# Mutating a nanobody against a Spirosoma DNA polymerase beta domain protein

The target is the DNA polymerase beta domain protein region from Spirosoma.

Target sequence: MTDEQFLQAVKRQVCELDPQAEVWLFGSRARGDARDDSDWDFFVLTDKPVNWTYKRQLRDHLYDVGFNTNHIISTIIQSTKDVPFLAATDLYQNVMDEGKRL

Starting nanobody sequence: EVQLVESGGGLVQPGGSLRLSCAASGFTYGSYADSWVRQAPGKGLEWVSYILGPEGYTNYADSVKGRFTISRDNSKNTLYLQMNSLRAEDTASYYCARATRDVKGKLVWGQGTLVTVSS

A model of the two together, with the target as the first chain:
């Protein structure tokens, strides 16, 4: 599975859970300076309540993709309702500047 | 200096419409998010709507969905809020806010424009 095929599989699984979610790849994999053992960092924006149930369901949807590729998937999940506040943070701005929207 | 200036508020009857404008000046960096926030008399701030980045993804508070529309004219550096089917509970001071690298770690705010919905 190529990196692009992996990214599309991640997007597909997120969208199965949450068709309206927005997903970015960020961090070293998006910058192009990742080591072979670097995590694959994803930023997820959702209209749904961000609670334990949602996080569990997303993790379950991504389990097979991460296992079958031997990729460590890390997610940061945020509500779209928090964006006016989050948009001033370095994390959000770095995701938007150097991330890849899937 | 970066600046946001709202206009277009006023007195309107229930069921009426208003269009708010937010003129931006002095910014050298792009916007990560532009938003409208309102404060009813004696209440806290309530986020009304936002528009994200250059792609223009929009979202709305449940209380205004279907009635309000956020938009942005980049050639005029202006953010808009079209408010239709106005109700008494929409009475508030309306502020625009921008997240940008021009000001690290905090939003840039306008001074606000008052909208009064009354018979």
């Amino acid at each position: 599975m190529t990196d692009e095929q992996f990214l599309q599989a991640v997007k597909r699984q997120v969208c199965e859970l949450d068709p309206q979610a927005e997903v970015w790849l960020f961090g070293s994999r998006a910058r192009g300076d990742a080591r072979d053992d670097s995590d694959w960092d994803f930023f997820v924006l959702t209209d749904k309540p961000v609670n334990w149930t949602y996080k569990r369901q997303l993790r379950d949807h991504l389990y097979d993709v991460g296992f079958n590729t031997n990729h460590i998937i890390s997610t940061i999940i945020q509500s779209t309702k928090d964006v006016p506040f989050l948009a001033a943070t370095d994390l959000y701005q770095n995701v938007m500047d150097e991330g890849k929207r899937l | 200096e970066v600046q946001l200036v709202e206009s277009g508020g006023g007195l309107v009857q229930p069921g009426g419409s208003l269009r708010l404008s937010c003129a931006a000046s002095g910014f050298t960096y792009g916007s990560y998010a532009d938003s409208w926030v309102r404060q009813a008399p004696g209440k806290g701030l309530e986020w009304v709507s936002y528009i994200l980045g250059p792609e223009g993804y929009t979202n709305y508070a449940d209380s205004v969905k279907g009635r309000f529309t956020i938009s942005r004219d980049n050639s005029k550096n202006t953010l808009y809020l079209q408010m239709n089917s106005l109700r008494a509970e929409d009475t508030a001071s309306y502020y625009c806010a921008r997240a940008t690298r021009d000001v690290k770690g905090k939003l840039v705010w306008g001074q606000g424009t008052l909208v009064t919905v009354s018979s």

All structures and binding changes here are computed rather than measured, and reflect how a structure prediction model rates each variant's interface.

## Round 1: Y50→W

The first mutation is Y50→W, in the nanobody's CDR2 (numbering is sequential along each chain), and predicted binding is weaker. The tyrosine hydrogen-bonds to the backbone of target T80 and lies against T80, V83 and P84. Tryptophan keeps the backbone bond but trades that packing for contact with target K81.

The neighbours shift too. Binder W47 gains contact with target F85, but binder S35 and L107 come away from target P84, binder N59 loses its hydrogen bond to target D47, and binder K65 ends up near the like charge of target K81. The larger ring seems to fit poorly in these surroundings, and the starting design remains the running best.

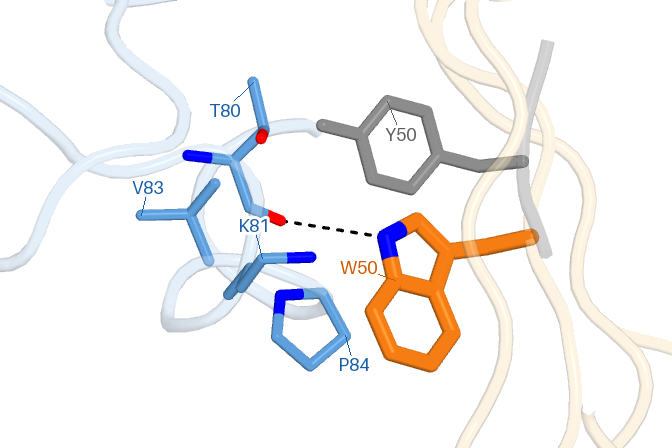
Y50→W, with the old side chain in gray, the new one in orange, and target T80, K81, V83 and P84 in blue. The close-ups each come from a single predicted structure, whose polar contacts are dashed; some don't hold up in repeat predictions, and the text doesn't count them.

## Round 2: Y32→E and Y57→F

With Y32→E in CDR1 and Y57→F in CDR2, the nanobody is much less likely to bind, by the model. In the running best, binder Y32 rests against target Y92, Q93, M96 and D97 and hydrogen-bonds to D97, while binder Y57 only grazes target E22 and D47.

The model cannot place the variant with confidence, so there are no new contacts to read. A glutamate at 32 would remove the aromatic surface and bring a negative charge up to target D97. That is a plausible cause, though it cannot be separated from the change at 57. Neither mutation is kept.

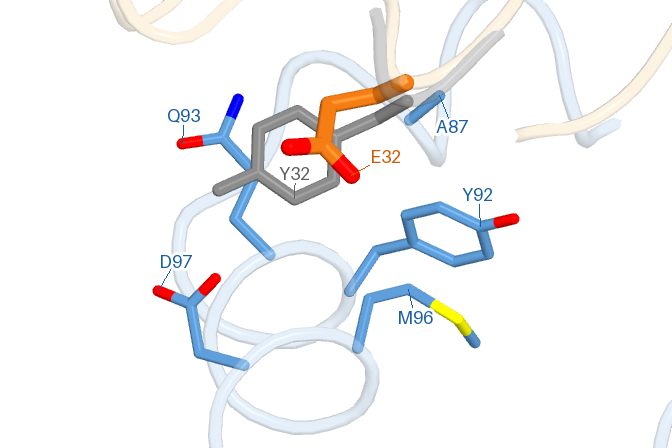
Y32→E, shown with target A87, Y92, Q93, M96 and D97.

## Round 3: T100→Y

T100→Y, in CDR3, makes predicted binding much weaker. The threonine has only a glancing contact with target Q93, and the tyrosine variant has no reliable placement on the target. So slight a contact does not explain so large a loss; perhaps the threonine helps shape the loop that presents binder A99 and R101. T100 stays.

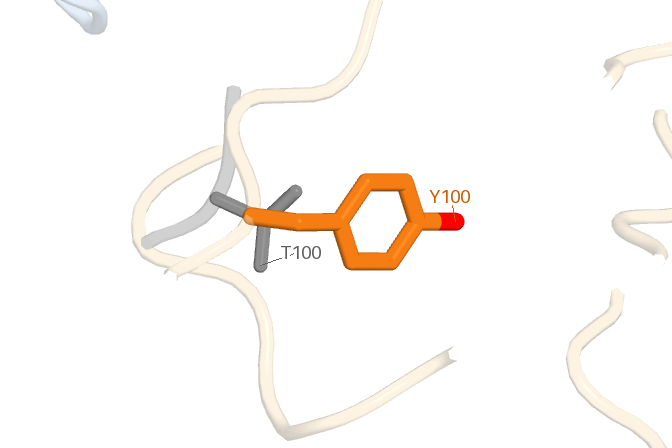
T100→Y, with no target residue near enough to be drawn.

## Round 4: G105→D

Further along CDR3, G105→D leaves predicted binding essentially unchanged. The glycine just brushes target A88, and the aspartate sits near target D90. Neighbouring carboxylates should repel, but any cost is too small to show, possibly because water screens the charges. The running best keeps its glycine.

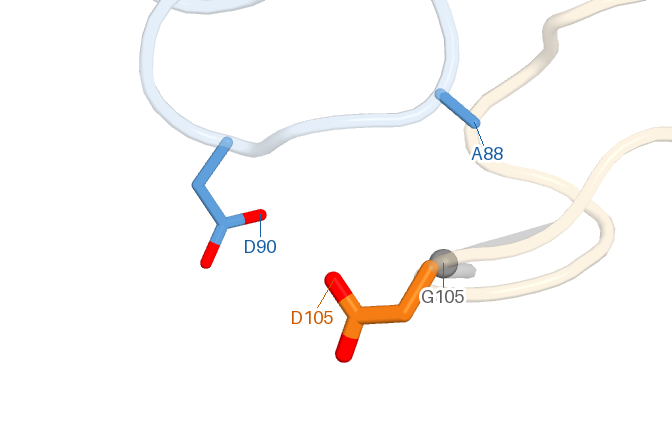
G105→D beside target A88 and D90.

## Round 5: Y50→L and R101→Y

This round pairs Y50→L in CDR2 with R101→Y in CDR3, and the model finds the variant far less likely to bind. Binder R101 normally lies along target Q93, hydrogen-bonds to N94 and forms a salt bridge with D97, which a neutral tyrosine cannot do. At binder position 50, leucine has no side-chain donor for the backbone of target T80.

The predicted complex is too uncertain to inspect, and either loss could be responsible. Both mutations are dropped.

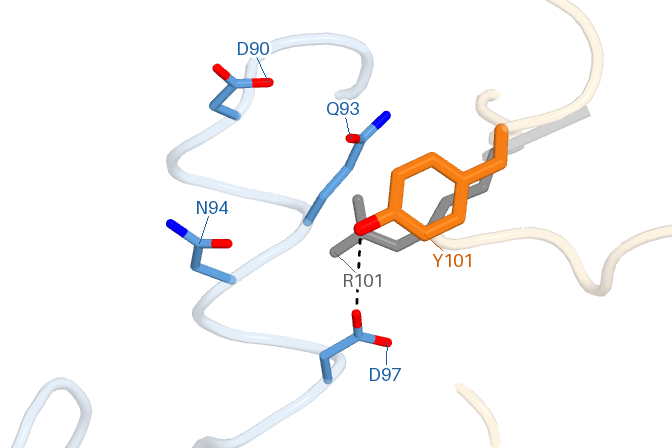
The binder's R101→Y, with target D90, Q93, N94 and D97.

## Round 6: R101→Y

When the binder carries R101→Y alone, predicted binding is much weaker than for the running best. Again no dependable pose emerges. This mutation is therefore enough to cause a loss like that of round 5, which leaves the effect of Y50→L unknown.

Arginine offers reach, hydrogen-bond donors and a positive charge, all suited to target N94 and D97. An aromatic ring with a hydroxyl is apparently no substitute, and the arginine is retained.

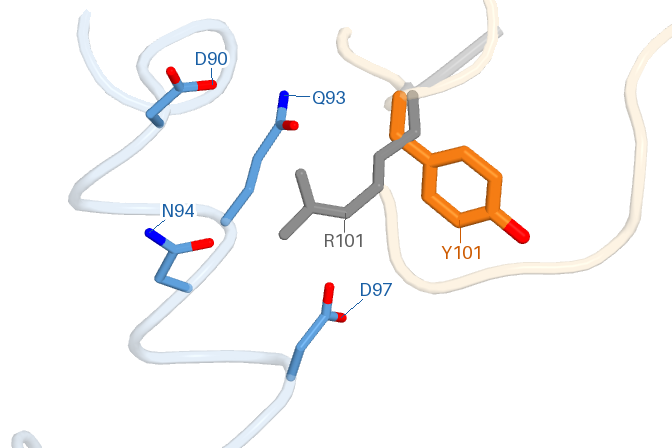
The binder's R101→Y, with the variant laid onto the earlier design's pose beside target D90, Q93, N94 and D97.

## Round 7: Y32→K

Y32→K gives a nanobody that is much less likely to bind, by the model. Lysine could in principle pair with target D97, but the model settles on no clear binding mode. Since both charges have now fared badly here, the acid admittedly in a double mutant, the likely need is for the tyrosine's broad contact with target Y92, Q93 and M96, along with its hydrogen bond. The running best is unchanged.

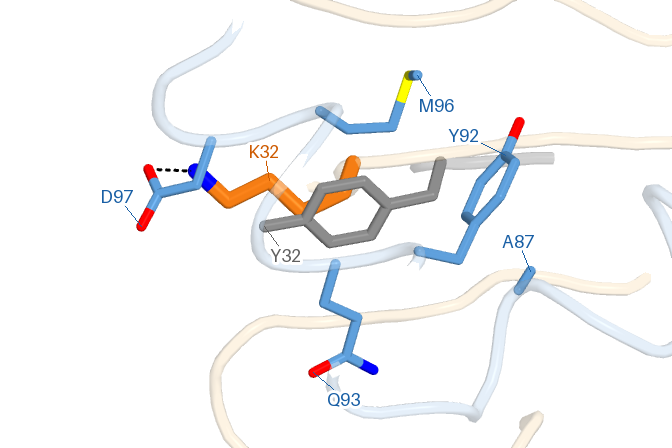
Y32→K among target A87, Y92, Q93, M96 and D97.

## Round 8: T100→N and K104→S

T100→N and K104→S come together in CDR3, and predicted binding is weaker. Both original residues are peripheral, with binder T100 skimming target Q93 and binder K104 only just reaching target D90. The variant's position on the target is uncertain.

Removing the lysine may cost some longer-range attraction to D90, or replacing the threonine may disturb the loop, but the contacts cannot decide this. Neither mutation is carried forward.

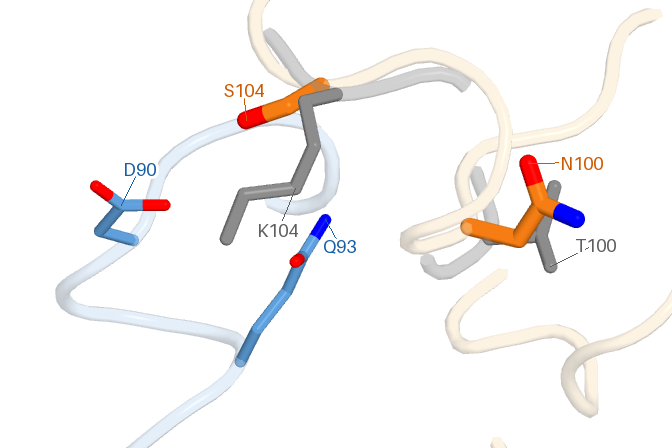
K104→S and T100→N, shown with target D90 and Q93.

## Round 9: S35→Y and Y57→D

Combining S35→Y in CDR1 with Y57→D in CDR2 makes binding less likely, according to the model. The small binder S35 sits against target P84, where a tyrosine may not have room. An aspartate at 57 would lie near the acidic target residues E22 and D47. Both explanations are tentative, because the mutations come together and yield no trustworthy pose. The starting design is still the running best.

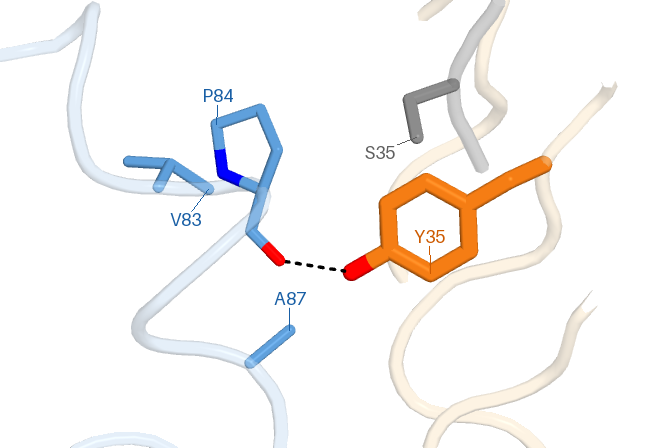
S35→Y next to target V83, P84 and A87.

## Round 10: Y32→L

With Y32→L, predicted binding is much weaker. Leucine keeps the position hydrophobic, but it is shorter than tyrosine, lacks the flat face and cannot hydrogen-bond to target D97. The model again fails to dock the variant convincingly. Taken with glutamate and lysine, this suggests that the helical patch from target Y92 to D97 needs the ring, the hydroxyl or both. Y32 stays.

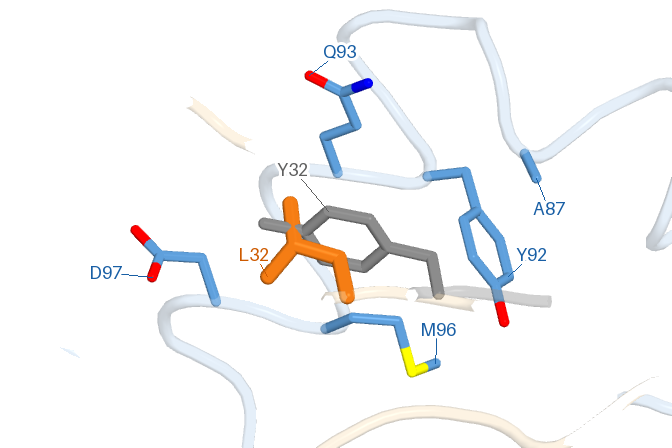
Y32→L, with target A87, Y92, Q93, M96 and D97 around it.

## Round 11: Y57→N

Y57→N, in CDR2, leaves the nanobody far less likely to bind, by the model. The tyrosine makes only marginal contact with target E22 and D47, yet the asparagine variant cannot be placed reliably. Those contacts do not account for the size of the drop, and the mutation is discarded.

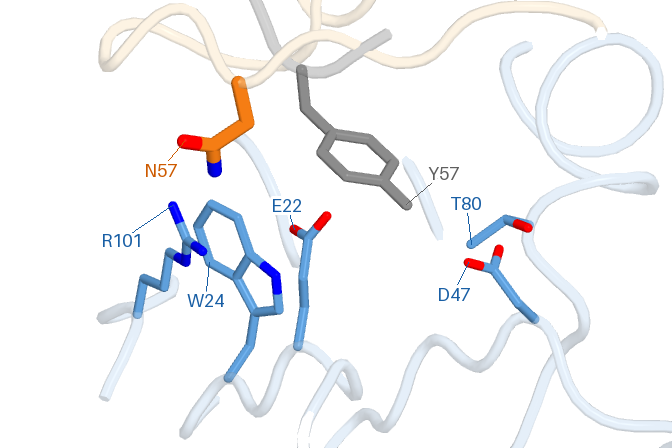
Y57→N, shown with target E22, W24, D47, T80 and R101.

## Round 12: Y57→Q

At the same position, Y57→Q makes predicted binding stronger. In place of the tyrosine's light contacts, glutamine forms a hydrogen bond to target E22. Asparagine has the same amide, so the difference is plausibly one of reach, with glutamine's extra methylene bringing the donor up to the carboxylate.

Meanwhile, binder S35 and L107 lose their packing against target P84, and binder N59 loses its bond to target D47, which suggests these contacts are dispensable. The Y57→Q variant becomes the running best.

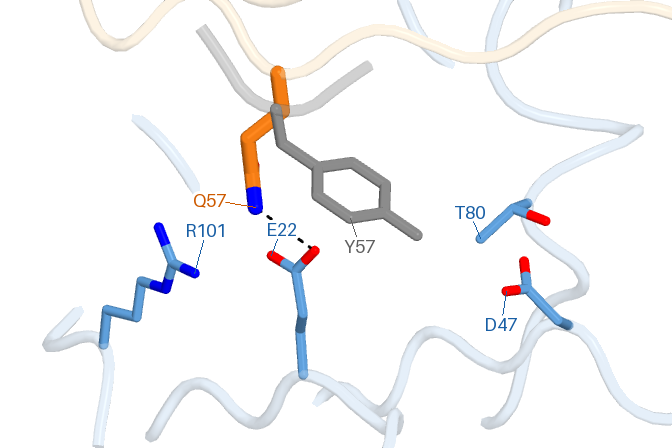
Y57→Q beside target E22, D47, T80 and R101.

## Round 13: L52→W

Adding L52→W in CDR2 makes the design more likely to bind, by the model. In the running best, the leucine is only loosely in touch with target V83 and Y92, whereas tryptophan sits against target T80 and V83. Binder W47 also gains contact with target F85, and binder P54 with target W24.

The indole probably fills space that leucine leaves open, letting the surrounding surfaces meet more closely. The running best now carries W52 and Q57.

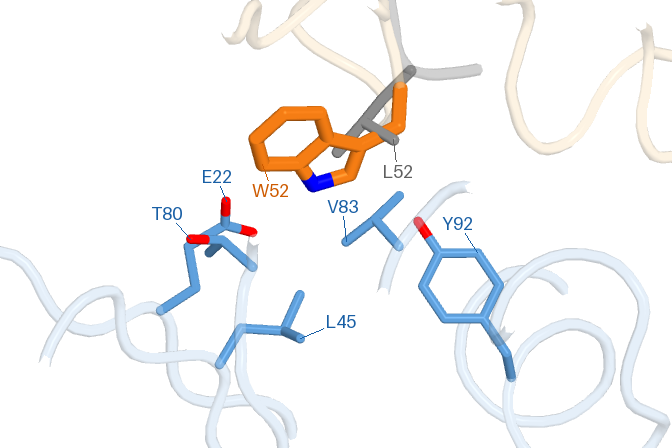
L52→W among target E22, L45, T80, V83 and Y92.

## Round 14: Y50→W and N59→Q

Y50→W and N59→Q are made together in CDR2, and predicted binding is stronger. Binder W50 preserves the tyrosine's bond to the backbone of target T80 and its contact with V83 and P84, and extends to K81. Where binder N59 scarcely reaches target T80, glutamine lies against it and hydrogen-bonds both to T80 and to the backbone of K81. Binder W52 also gains a hydrogen bond to target E22.

The same Y50→W weakens predicted binding in round 1, where it loses target V83 and P84. Its fit seems to depend on its neighbours, but positions 52, 57 and 59 all differ now, and no variant isolates Q59. The gain belongs to the pair, and both join the running best.

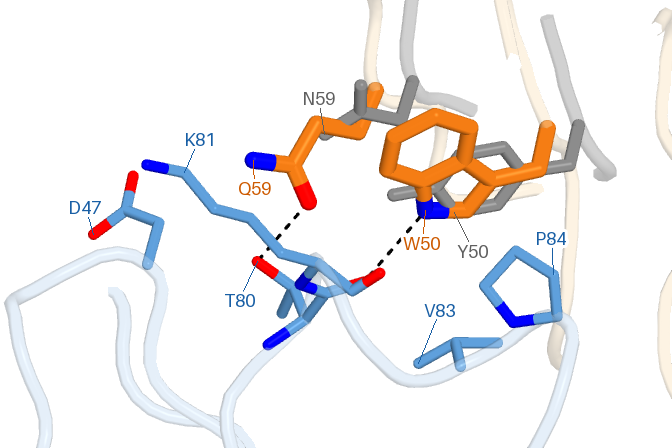
Y50→W and N59→Q, with target D47, T80, K81, V83 and P84.

## Round 15: E55→T

After E55→T in CDR2, the model rates binding as much less likely. Binder E55 forms a salt bridge with the target's R101. Threonine gives this up for contact with target W24, and the bond from binder W52 to target E22 disappears as well. A little extra packing apparently cannot replace those polar interactions, so E55 is kept.

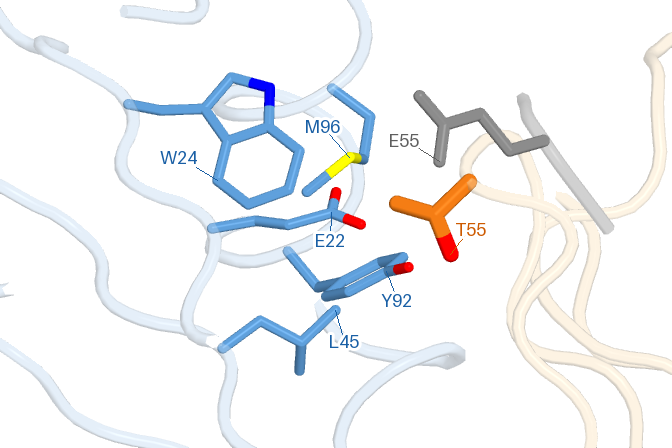
E55→T, with the old binder laid onto the new pose beside target E22, W24, L45, Y92 and M96.

## Round 16: G105→W

G105→W, in CDR3, gives much weaker predicted binding. The glycine lies at the edge of contact with target A88, and the tryptophan variant has no well-defined pose. Aspartate is tolerated here in the starting design, so glycine itself may not be essential. More likely the bulky indole crowds the target or distorts the loop. The mutation is not kept.

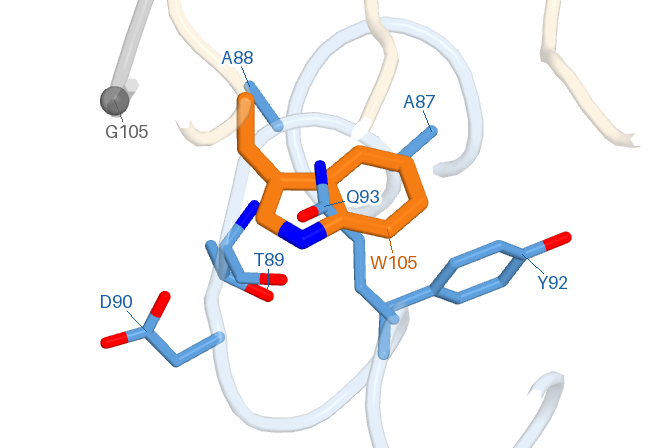
G105→W, with the variant laid onto the earlier design's pose near target A87, A88, T89, D90, Y92 and Q93.

## The final design and what the target wants

The best design overall comes from round 14 and carries Y50→W, L52→W, Y57→Q and N59→Q, all in CDR2. Its predicted binding is much stronger than the starting nanobody's, and its interface is modelled with confidence.

Final nanobody sequence: EVQLVESGGGLVQPGGSLRLSCAASGFTYGSYADSWVRQAPGKGLEWVSWIWGPEGQTQYADSVKGRFTISRDNSKNTLYLQMNSLRAEDTASYYCARATRDVKGKLVWGQGTLVTVSS

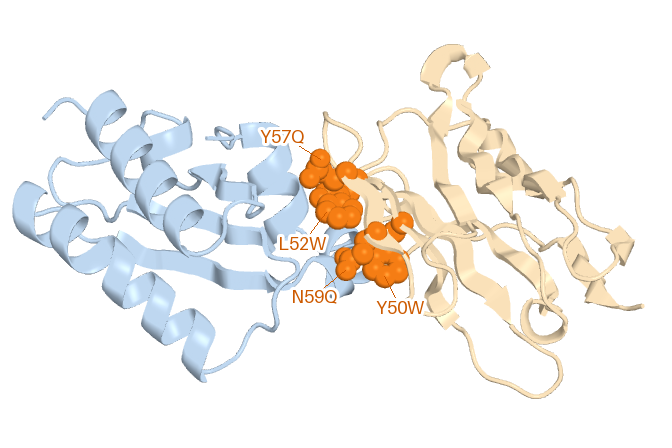
The whole final complex, with the target in pale blue, the binder in pale orange, and side chains that differ from the start as orange spheres.

Along the target helix from Y92 to D97, the predictions favor tyrosine at binder position 32, for packing and a hydrogen bond, and arginine at binder position 101, for hydrogen bonds and the salt bridge to D97. Over target T80 to F85, they favor large aromatic side chains: the binder's framework W47, its W52, and its W50 in the company of Q59. The small binder A99 lies against target A87 and A88.

Around target E22, W24 and R101, they favor a glutamate at binder position 55 to pair with the arginine, and an amide with glutamine's reach at 57, while binder P54 rests on W24.

The predictions argue against replacing binder Y32 with a charged or aliphatic residue, removing the charge of binder E55 or R101, shortening Q57 to asparagine, or putting bulky rings at 100 and 105 in CDR3. Added bulk is favored where CDR2 meets target T80 to P84, and even there it appears to depend on the neighbouring side chains.